# Tuning an antibody Fv against a Chitinophagaceae peptidylprolyl isomerase

The target isomerase, possibly one domain of it: MLVANNTIVSLRYVMKNDAGEIMEDNTNTAPYNYLHGSGNLMPALEDAMTGLSKGEAKTFSIADKLLNGIFHFDVIIDDVRPASAKEIASGFPAKKITTDDCGTDCCC

The starting Fv: VH: EVQLQESGPSLVKPSQTLSLTCSVTGDSMGNDPWSWIRKFPGNKLEYMGYIQSSVGYNYHPSLKSRISITRDTSKNQYYLQLNSVTTEDTATYYCASEDFEVWGAGTTVTVSS VL: DIVLTQSPATLSVTPGDSVSLSCRASQSVDLYFHWYQQKSHESPRLLIKYASTRLSGIPSRFSGSGSGTDFTLSINSVETEDFGMYFCQQDYYGKYTFGGGTKLEIK

Computed backbone of the complex, before any changes:
Amino acid sequence: MLVANNTIVSLRYVMKNDAGEIMEDNTNTAPYNYLHGSGNLMPALEDAMTGLSKGEAKTFSIADKLLNGIFHFDVIIDDVRPASAKEIASGFPAKKITTDDCGTDCCC
Amino acid sequence: EVQLQESGPSLVKPSQTLSLTCSVTGDSMGNDPWSWIRKFPGNKLEYMGYIQSSVGYNYHPSLKSRISITRDTSKNQYYLQLNSVTTEDTATYYCASEDFEVWGAGTTVTVSS
Amino acid sequence: DIVLTQSPATLSVTPGDSVSLSCRASQSVDLYFHWYQQKSHESPRLLIKYASTRLSGIPSRFSGSGSGTDFTLSINSVETEDFGMYFCQQDYYGKYTFGGGTKLEIK
Repeated sequence: MLVANNTIVSLRYVMKNDAGEIMEDNTNTAPYNYLHGSGNLMPALEDAMTGLSKGEAKTFSIADKLLNGIFHFDVIIDDVRPASAKEIASGFPAKKITTDDCGTDCCC
Repeated sequence: EVQLQESGPSLVKPSQTLSLTCSVTGDSMGNDPWSWIRKFPGNKLEYMGYIQSSVGYNYHPSLKSRISITRDTSKNQYYLQLNSVTTEDTATYYCASEDFEVWGAGTTVTVSS
Repeated sequence: DIVLTQSPATLSVTPGDSVSLSCRASQSVDLYFHWYQQKSHESPRLLIKYASTRLSGIPSRFSGSGSGTDFTLSINSVETEDFGMYFCQQDYYGKYTFGGGTKLEIK
């Protein structure tokens, strides 16, 4: 499955500024999940992810007006799956709703 | 326990940039989304946007052209910038956790000449 | 855009009365619907999540009901500490929306 609008993408990356300083690195933690096409990812990064598949790696640089700089990325696509209708509506990957339906007053 | 505290100026002139800081204590920000909300005079609440990472953020469509939410994980802080303010931006500004279970105390910002 | 309409805007009651606050969504939000209390000079406080689930520490006199478009917060036997603003909020659609609020005040 390719990264496209209405897919949930699991992303690992190292982001560096133009001086080579690591700004963010999630390669040793949980991947970053987002809905492609939702506007919830940096636009230039989202464009660069389009068309990649599970297991692909990519190195590239972007200029970001909001962050006012040039940033260098090493990325890996951990997973790509279709989004559900709820995920498309919210713009976010699904979160588990807690199975604890009881508040403090319930006998649990 | 997680605690949030807003800081910044209480008075900003029209056309200037409003800049606020939210300090997070009691836990690391991690990769959780952290939000800004404001309450106008007359008790209307408006969700402004969130920051989850340097690459993961979004803003209310009405603010998109003039808002920026950023973070500094080394300081465990995240920030609000609102450009080109008018008197209609006078509000109490809150930072909040994603699930809105934890809120800051709020900081009142007046936009006035 | 989704609109949450709260009614009434103001509710004047005597302590001991039981009350219901209404919130209507312009589109179905399923159960992704929450209630907040805000007293004077305090931050908002989440009371009820997912329409009917009380948060830990919230008194049992508060209850929530509804699904889809019509939601109700009920306060059984109002206490003096309950006066203040009540807001509804949805997070089914990514643009999280708050209602205009209901002021609960002493008669």

At the outset, CDR-H2 lies against a hydrophobic patch made of target Y13, L41, M42, L45 and F73, with target E24, Y32 and N40 around it. The light chain meets target K86, A89, S90 and I97. Numbering runs sequentially along each chain, rather than by an antibody scheme.

All structures and binding outcomes here are computer predictions, not measurements. Each mutant is built on and compared with the baseline, meaning the best design so far.

## CDR-H2 and CDR-L1

Heavy-chain S54G removes a serine that touches target M15 and hydrogen-bonds to target E24. Computationally, this mutant binds far less well than the baseline. Glycine keeps only the backbone bond to target E24, and the pose shifts. The lost side-chain contacts and a floppier loop may both contribute.

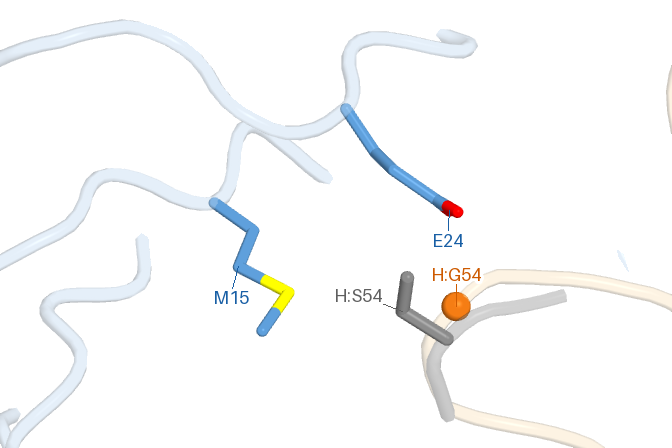
Heavy-chain S54G beside target M15 and E24, with the old side chain gray, the new one orange and target residues blue. Dashes in these pictures mark polar contacts in a single prediction; the text counts only contacts that most of the models share.

Light-chain Y32F takes the hydroxyl off a ring resting against target K86 and I97. The swap leaves predicted binding about unchanged, so the baseline stays. The ring now meets target A89 and S90, and the hydroxyl seems dispensable.

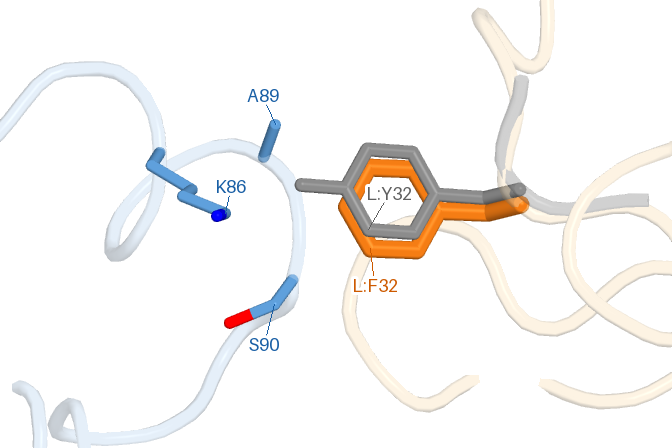
Light-chain Y32F near target K86, A89 and S90, with the old binder overlaid on the new pose.

Heavy-chain G56T adds a side chain where glycine only grazes target Y32 and N40. With it, modelled binding comes out weaker. Threonine reaches target Y32, but the pose moves and heavy-chain Q52 loses its hydrogen bond to that residue. A short, beta-branched side chain may disturb the loop more than its contact repays.

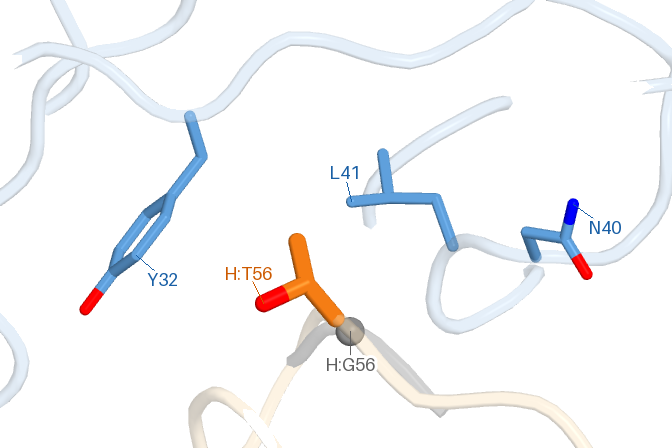
Heavy-chain G56T with target Y32, N40 and L41.

## The hydrophobic patch and its surroundings

Heavy-chain S54Y/V55I enlarges both the serine beside target M15 and E24 and the valine in the hydrophobic patch. For this mutant, predicted binding strength grows, and it becomes the baseline. In a shifted pose, tyrosine spreads over target M15, M23, E24 and L67, while isoleucine keeps the valine's contacts and adds target Y32. Burying more nonpolar surface probably helps, though neither swap is tested alone.

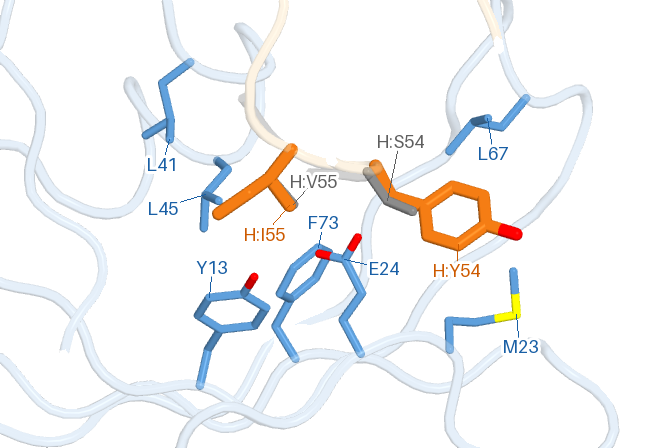
Heavy-chain S54Y/V55I among target Y13, M23, E24, L41, L45, L67 and F73.

Heavy-chain Y57I replaces a tyrosine that lies against target M42 and L66 and makes a backbone hydrogen bond to target N40. The change sharply decreases predicted affinity. The pose shifts, leaving isoleucine just brushing target N40. Hydrophobicity alone seems insufficient without the ring's reach.

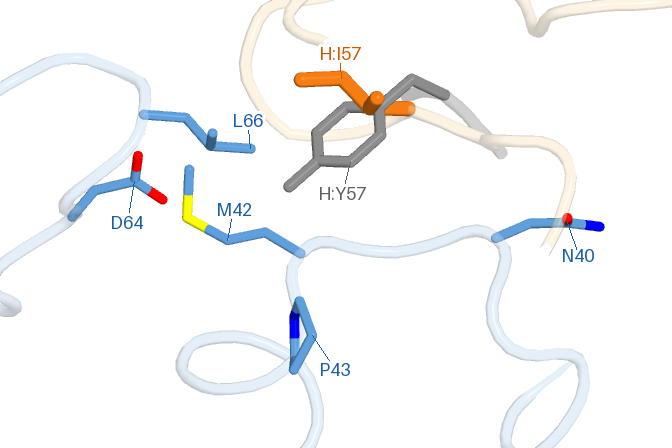
Heavy-chain Y57I with target N40, M42, P43, D64 and L66.

Light-chain L31G/K95H changes a leucine with no steady target contact and a lysine that only skims target N40. Of the two designs, the baseline is the better predicted binder by far. Neither new residue holds a contact, and the contacts don't explain the drop.

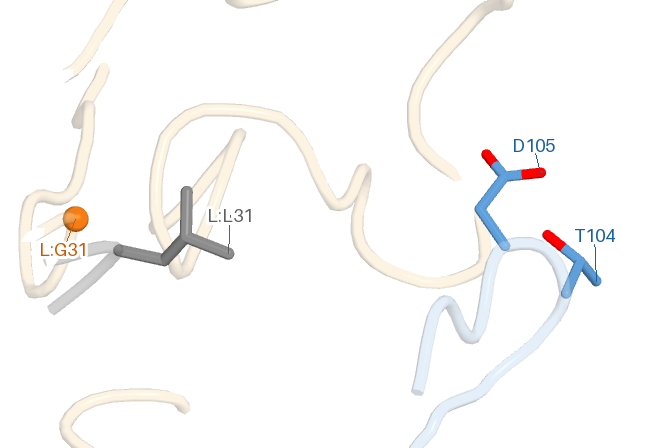
Light-chain L31G with target T104 and D105.

Heavy-chain Y54S/E98Y reverts the tyrosine covering target M15, M23, E24 and L67, and replaces the CDR-H3 glutamate that forms a salt bridge with target K95. In the model, this mutant binds far worse than the baseline. Serine contacts only target E24, and the new tyrosine finds no steady partner. Lost packing, the lost charge pair or both could be responsible.

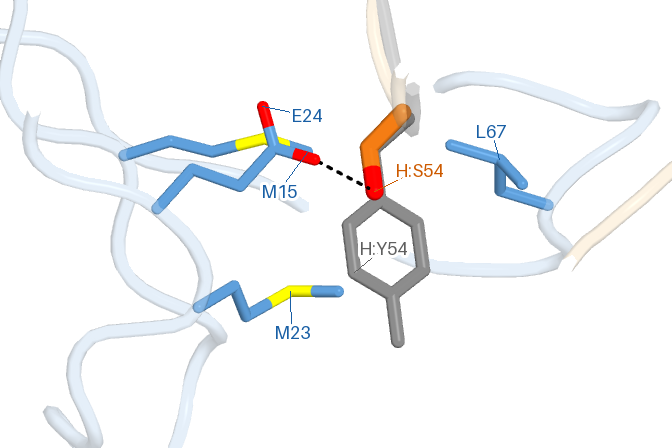
Heavy-chain Y54S beside target M15, M23, E24 and L67.

Heavy-chain I55P/Y57W alters the isoleucine in the patch and the tyrosine on target M42 and L66, which bond through their backbones to target M42 and N40, respectively. The pair greatly weakens predicted binding, and no reliable pose emerges. Proline lacks a backbone NH and tryptophan may be too bulky, but their effects can't be separated.

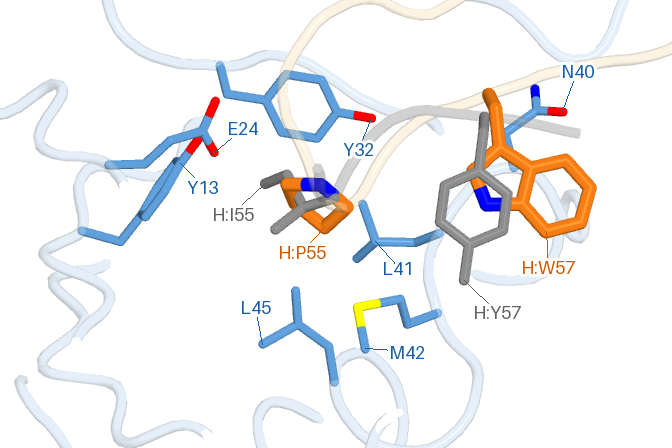
Heavy-chain I55P/Y57W with target Y13, E24, Y32, N40, L41, M42 and L45.

## CDR-L3 and CDR-L2

Light-chain G94L replaces a glycine whose backbone bonds to that of target A89. With leucine there, computed binding comes out weaker. The bond survives and leucine touches target S90 and F92, but heavy-chain Y57 loses target L66. The added bulk may nudge the Fv off a better fit.

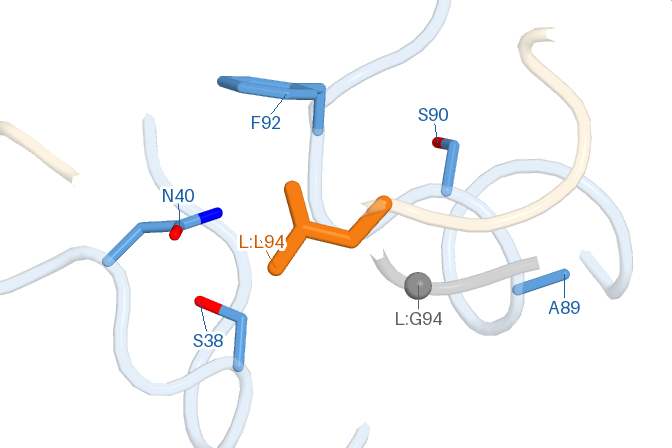
Light-chain G94L with target S38, N40, A89, S90 and F92.

Light-chain T53S trims a threonine in only faint contact with target D100. Predicted binding strength persists for this mutant, and the baseline is kept. Serine has no steady partner, which suggests a peripheral position.

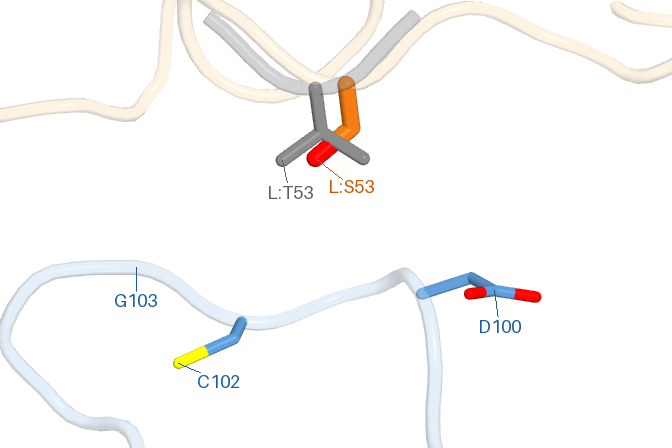
Light-chain T53S near target D100, C102 and G103.

## CDR-H2 along target N40 to M42

Heavy-chain Y57T puts a small polar residue in place of the ring on target M42 and L66. The change greatly decreases predicted affinity, and the model settles on no convincing pose. Like isoleucine, threonine is beta-branched and probably too short to cover that surface.

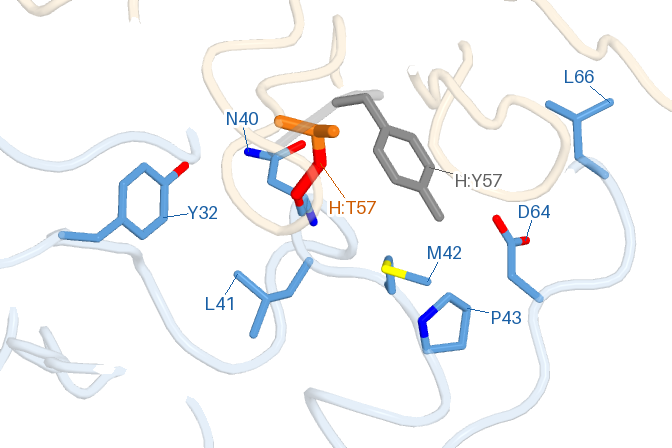
Heavy-chain Y57T with target Y32, N40, L41, M42, P43, D64 and L66.

Heavy-chain I55N swaps out the isoleucine nestled among target Y13, L41, M42, L45 and F73. Between this mutant and the baseline, the prediction strongly favors the baseline. The pose is again uncertain. Asparagine is similar in size, so the likely cost is burying a polar amide among greasy side chains.

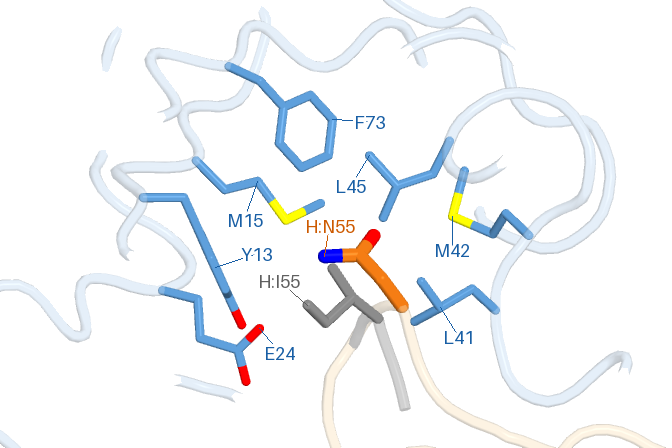
Heavy-chain I55N among target Y13, M15, E24, L41, M42, L45 and F73.

Heavy-chain N58D puts a charge on a residue that touches target G39 and hydrogen-bonds to target N40. Computationally, the mutant binds much more weakly than the baseline. Aspartate loses the bond and hardly reaches either residue, plausibly because it cannot donate a side-chain hydrogen bond and is costly to strip of water.

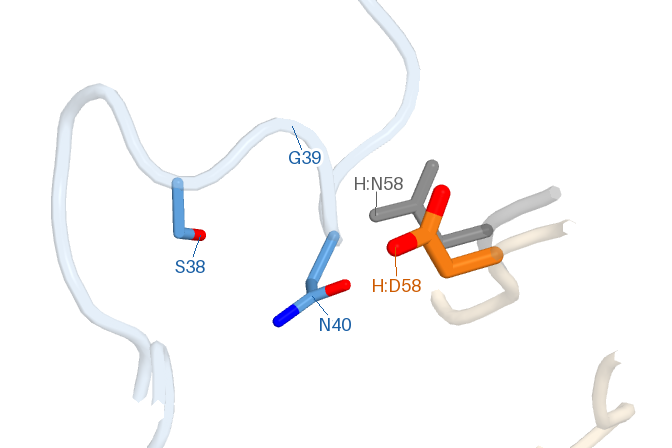
Heavy-chain N58D beside target S38, G39 and N40.

Heavy-chain G56F puts a ring on the glycine that sits loosely by target Y32 and N40. The swap strengthens predicted binding and is carried into the baseline. Phenylalanine lies against target Y32, Y34 and L41, while heavy-chain I55 gives up target Y32. Unlike threonine, it seems long and flat enough to exploit this aromatic surface.

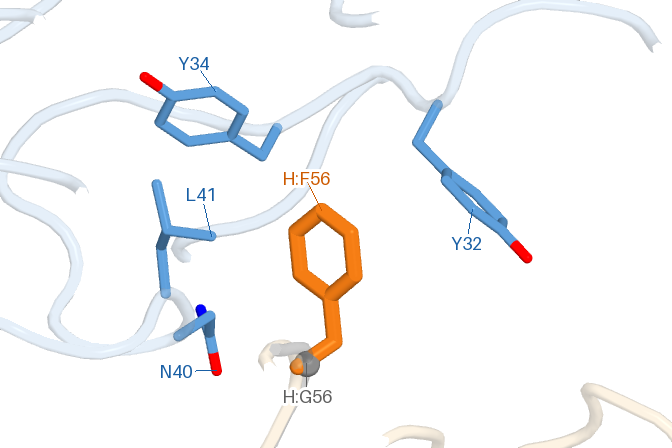
Heavy-chain G56F with target Y32, Y34, N40 and L41.

## CDR-L3, CDR-H2 and CDR-H1

Light-chain Y92W enlarges a tyrosine that touches target K86 and A89 and bonds to the backbone of target S90. With tryptophan, predicted binding comes out weaker. Only the target K86 contact remains, and light-chain G94 loses its bond to target A89. The bigger ring may push CDR-L3 away from this helix.

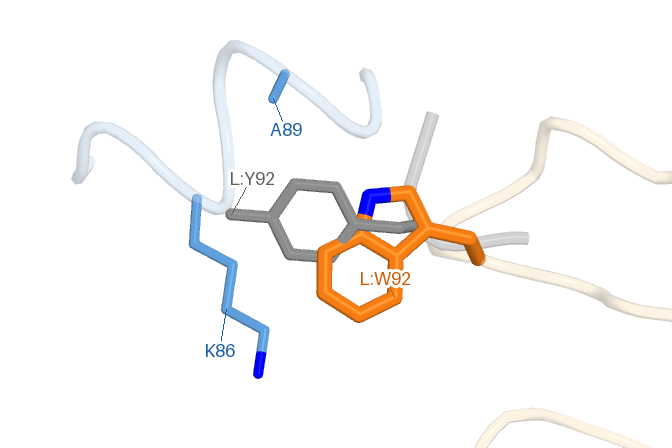
Light-chain Y92W beside target K86 and A89.

Heavy-chain Y57I returns, now next to heavy-chain F56, replacing a tyrosine that touches target M42 and bonds to target N40. For this mutant, modelled binding strength shrinks sharply. The backbone bond survives this time, but the target M42 contact goes and heavy-chain Y50 loses its bond to target N40. This points to the ring itself mattering.

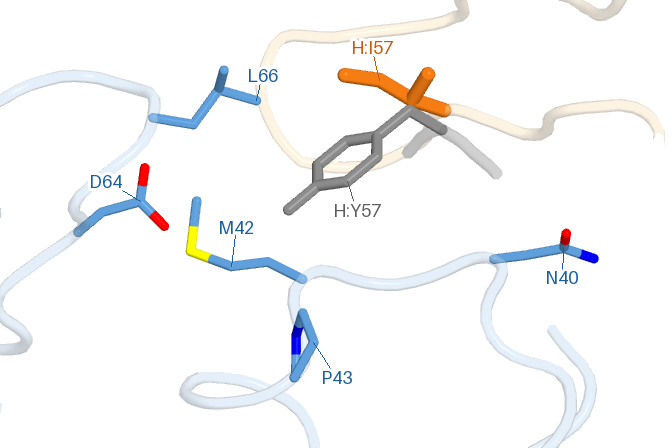
Heavy-chain Y57I with target N40, M42, P43, D64 and L66.

Light-chain Y93S removes a ring resting on target A89. The change does not appreciably alter predicted affinity, and it isn't adopted. Serine sits loosely near target A89 and S90, while light-chain Y92 gains a backbone bond to target K86. The ring either contributes little or is compensated for.

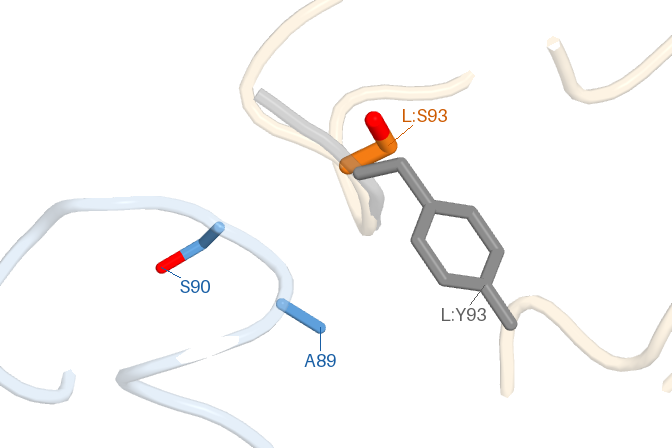
Light-chain Y93S near target A89 and S90.

Heavy-chain N31R lengthens a CDR-H1 residue that scarcely reaches target Y32. Of the two designs, the better predicted binder is the mutant, which becomes the baseline. Arginine lies against target Y32 and hydrogen-bonds to target T29 and the backbone of target A30 and P31. Its long reach and donor-rich tip probably suit that loop's carbonyls. Heavy-chain D99 also gains a salt bridge with target K95.

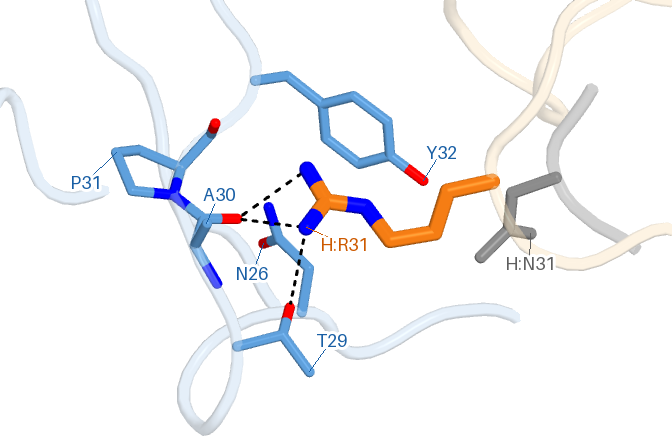
Heavy-chain N31R with target N26, T29, A30, P31 and Y32.

## The whole interface

The best design carries heavy-chain N31R/S54Y/V55I/G56F and the original light chain. It has a confidently modelled interface and is predicted to bind far better than the start.

Its sequence: VH: EVQLQESGPSLVKPSQTLSLTCSVTGDSMGRDPWSWIRKFPGNKLEYMGYIQSYIFYNYHPSLKSRISITRDTSKNQYYLQLNSVTTEDTATYYCASEDFEVWGAGTTVTVSS VL: DIVLTQSPATLSVTPGDSVSLSCRASQSVDLYFHWYQQKSHESPRLLIKYASTRLSGIPSRFSGSGSGTDFTLSINSVETEDFGMYFCQQDYYGKYTFGGGTKLEIK

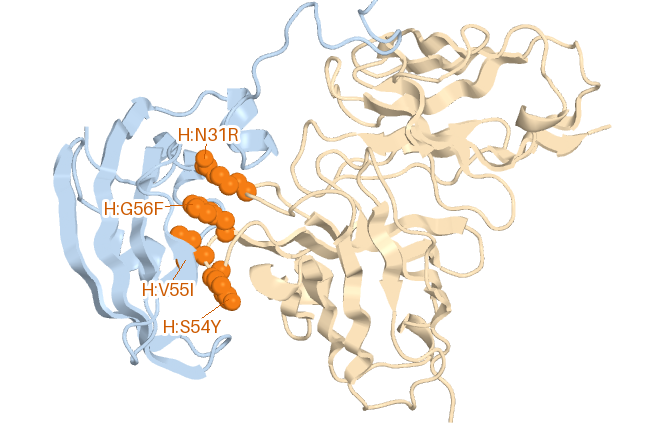
The final complex, with the target pale blue, the binder pale orange and side chains that differ from the start as orange spheres.

The predictions favor an interface carried by heavy-chain positions 54 to 58. That means an aliphatic residue at 55 in the patch around target L41 and F73, flanked by aromatics: tyrosine at 54 over target M15 and M23, phenylalanine at 56 against target Y32 and Y34, and tyrosine at 57 on target M42 and L66. Asparagine at 58 serves target N40.

At the edges, they favor arginine at heavy-chain 31 for the target T29 to P31 loop and, less certainly, acidic CDR-H3 residues near target K95. Light-chain 32, 53 and 93 tolerate the swaps tried.

The model disfavors glycine at heavy-chain 54, a polar residue at 55, short branched side chains at 56 or 57, and a negative charge at 58. It also disfavors extra bulk at light-chain 92 or 94, where CDR-L3 lies close to the backbone of target A89 and S90.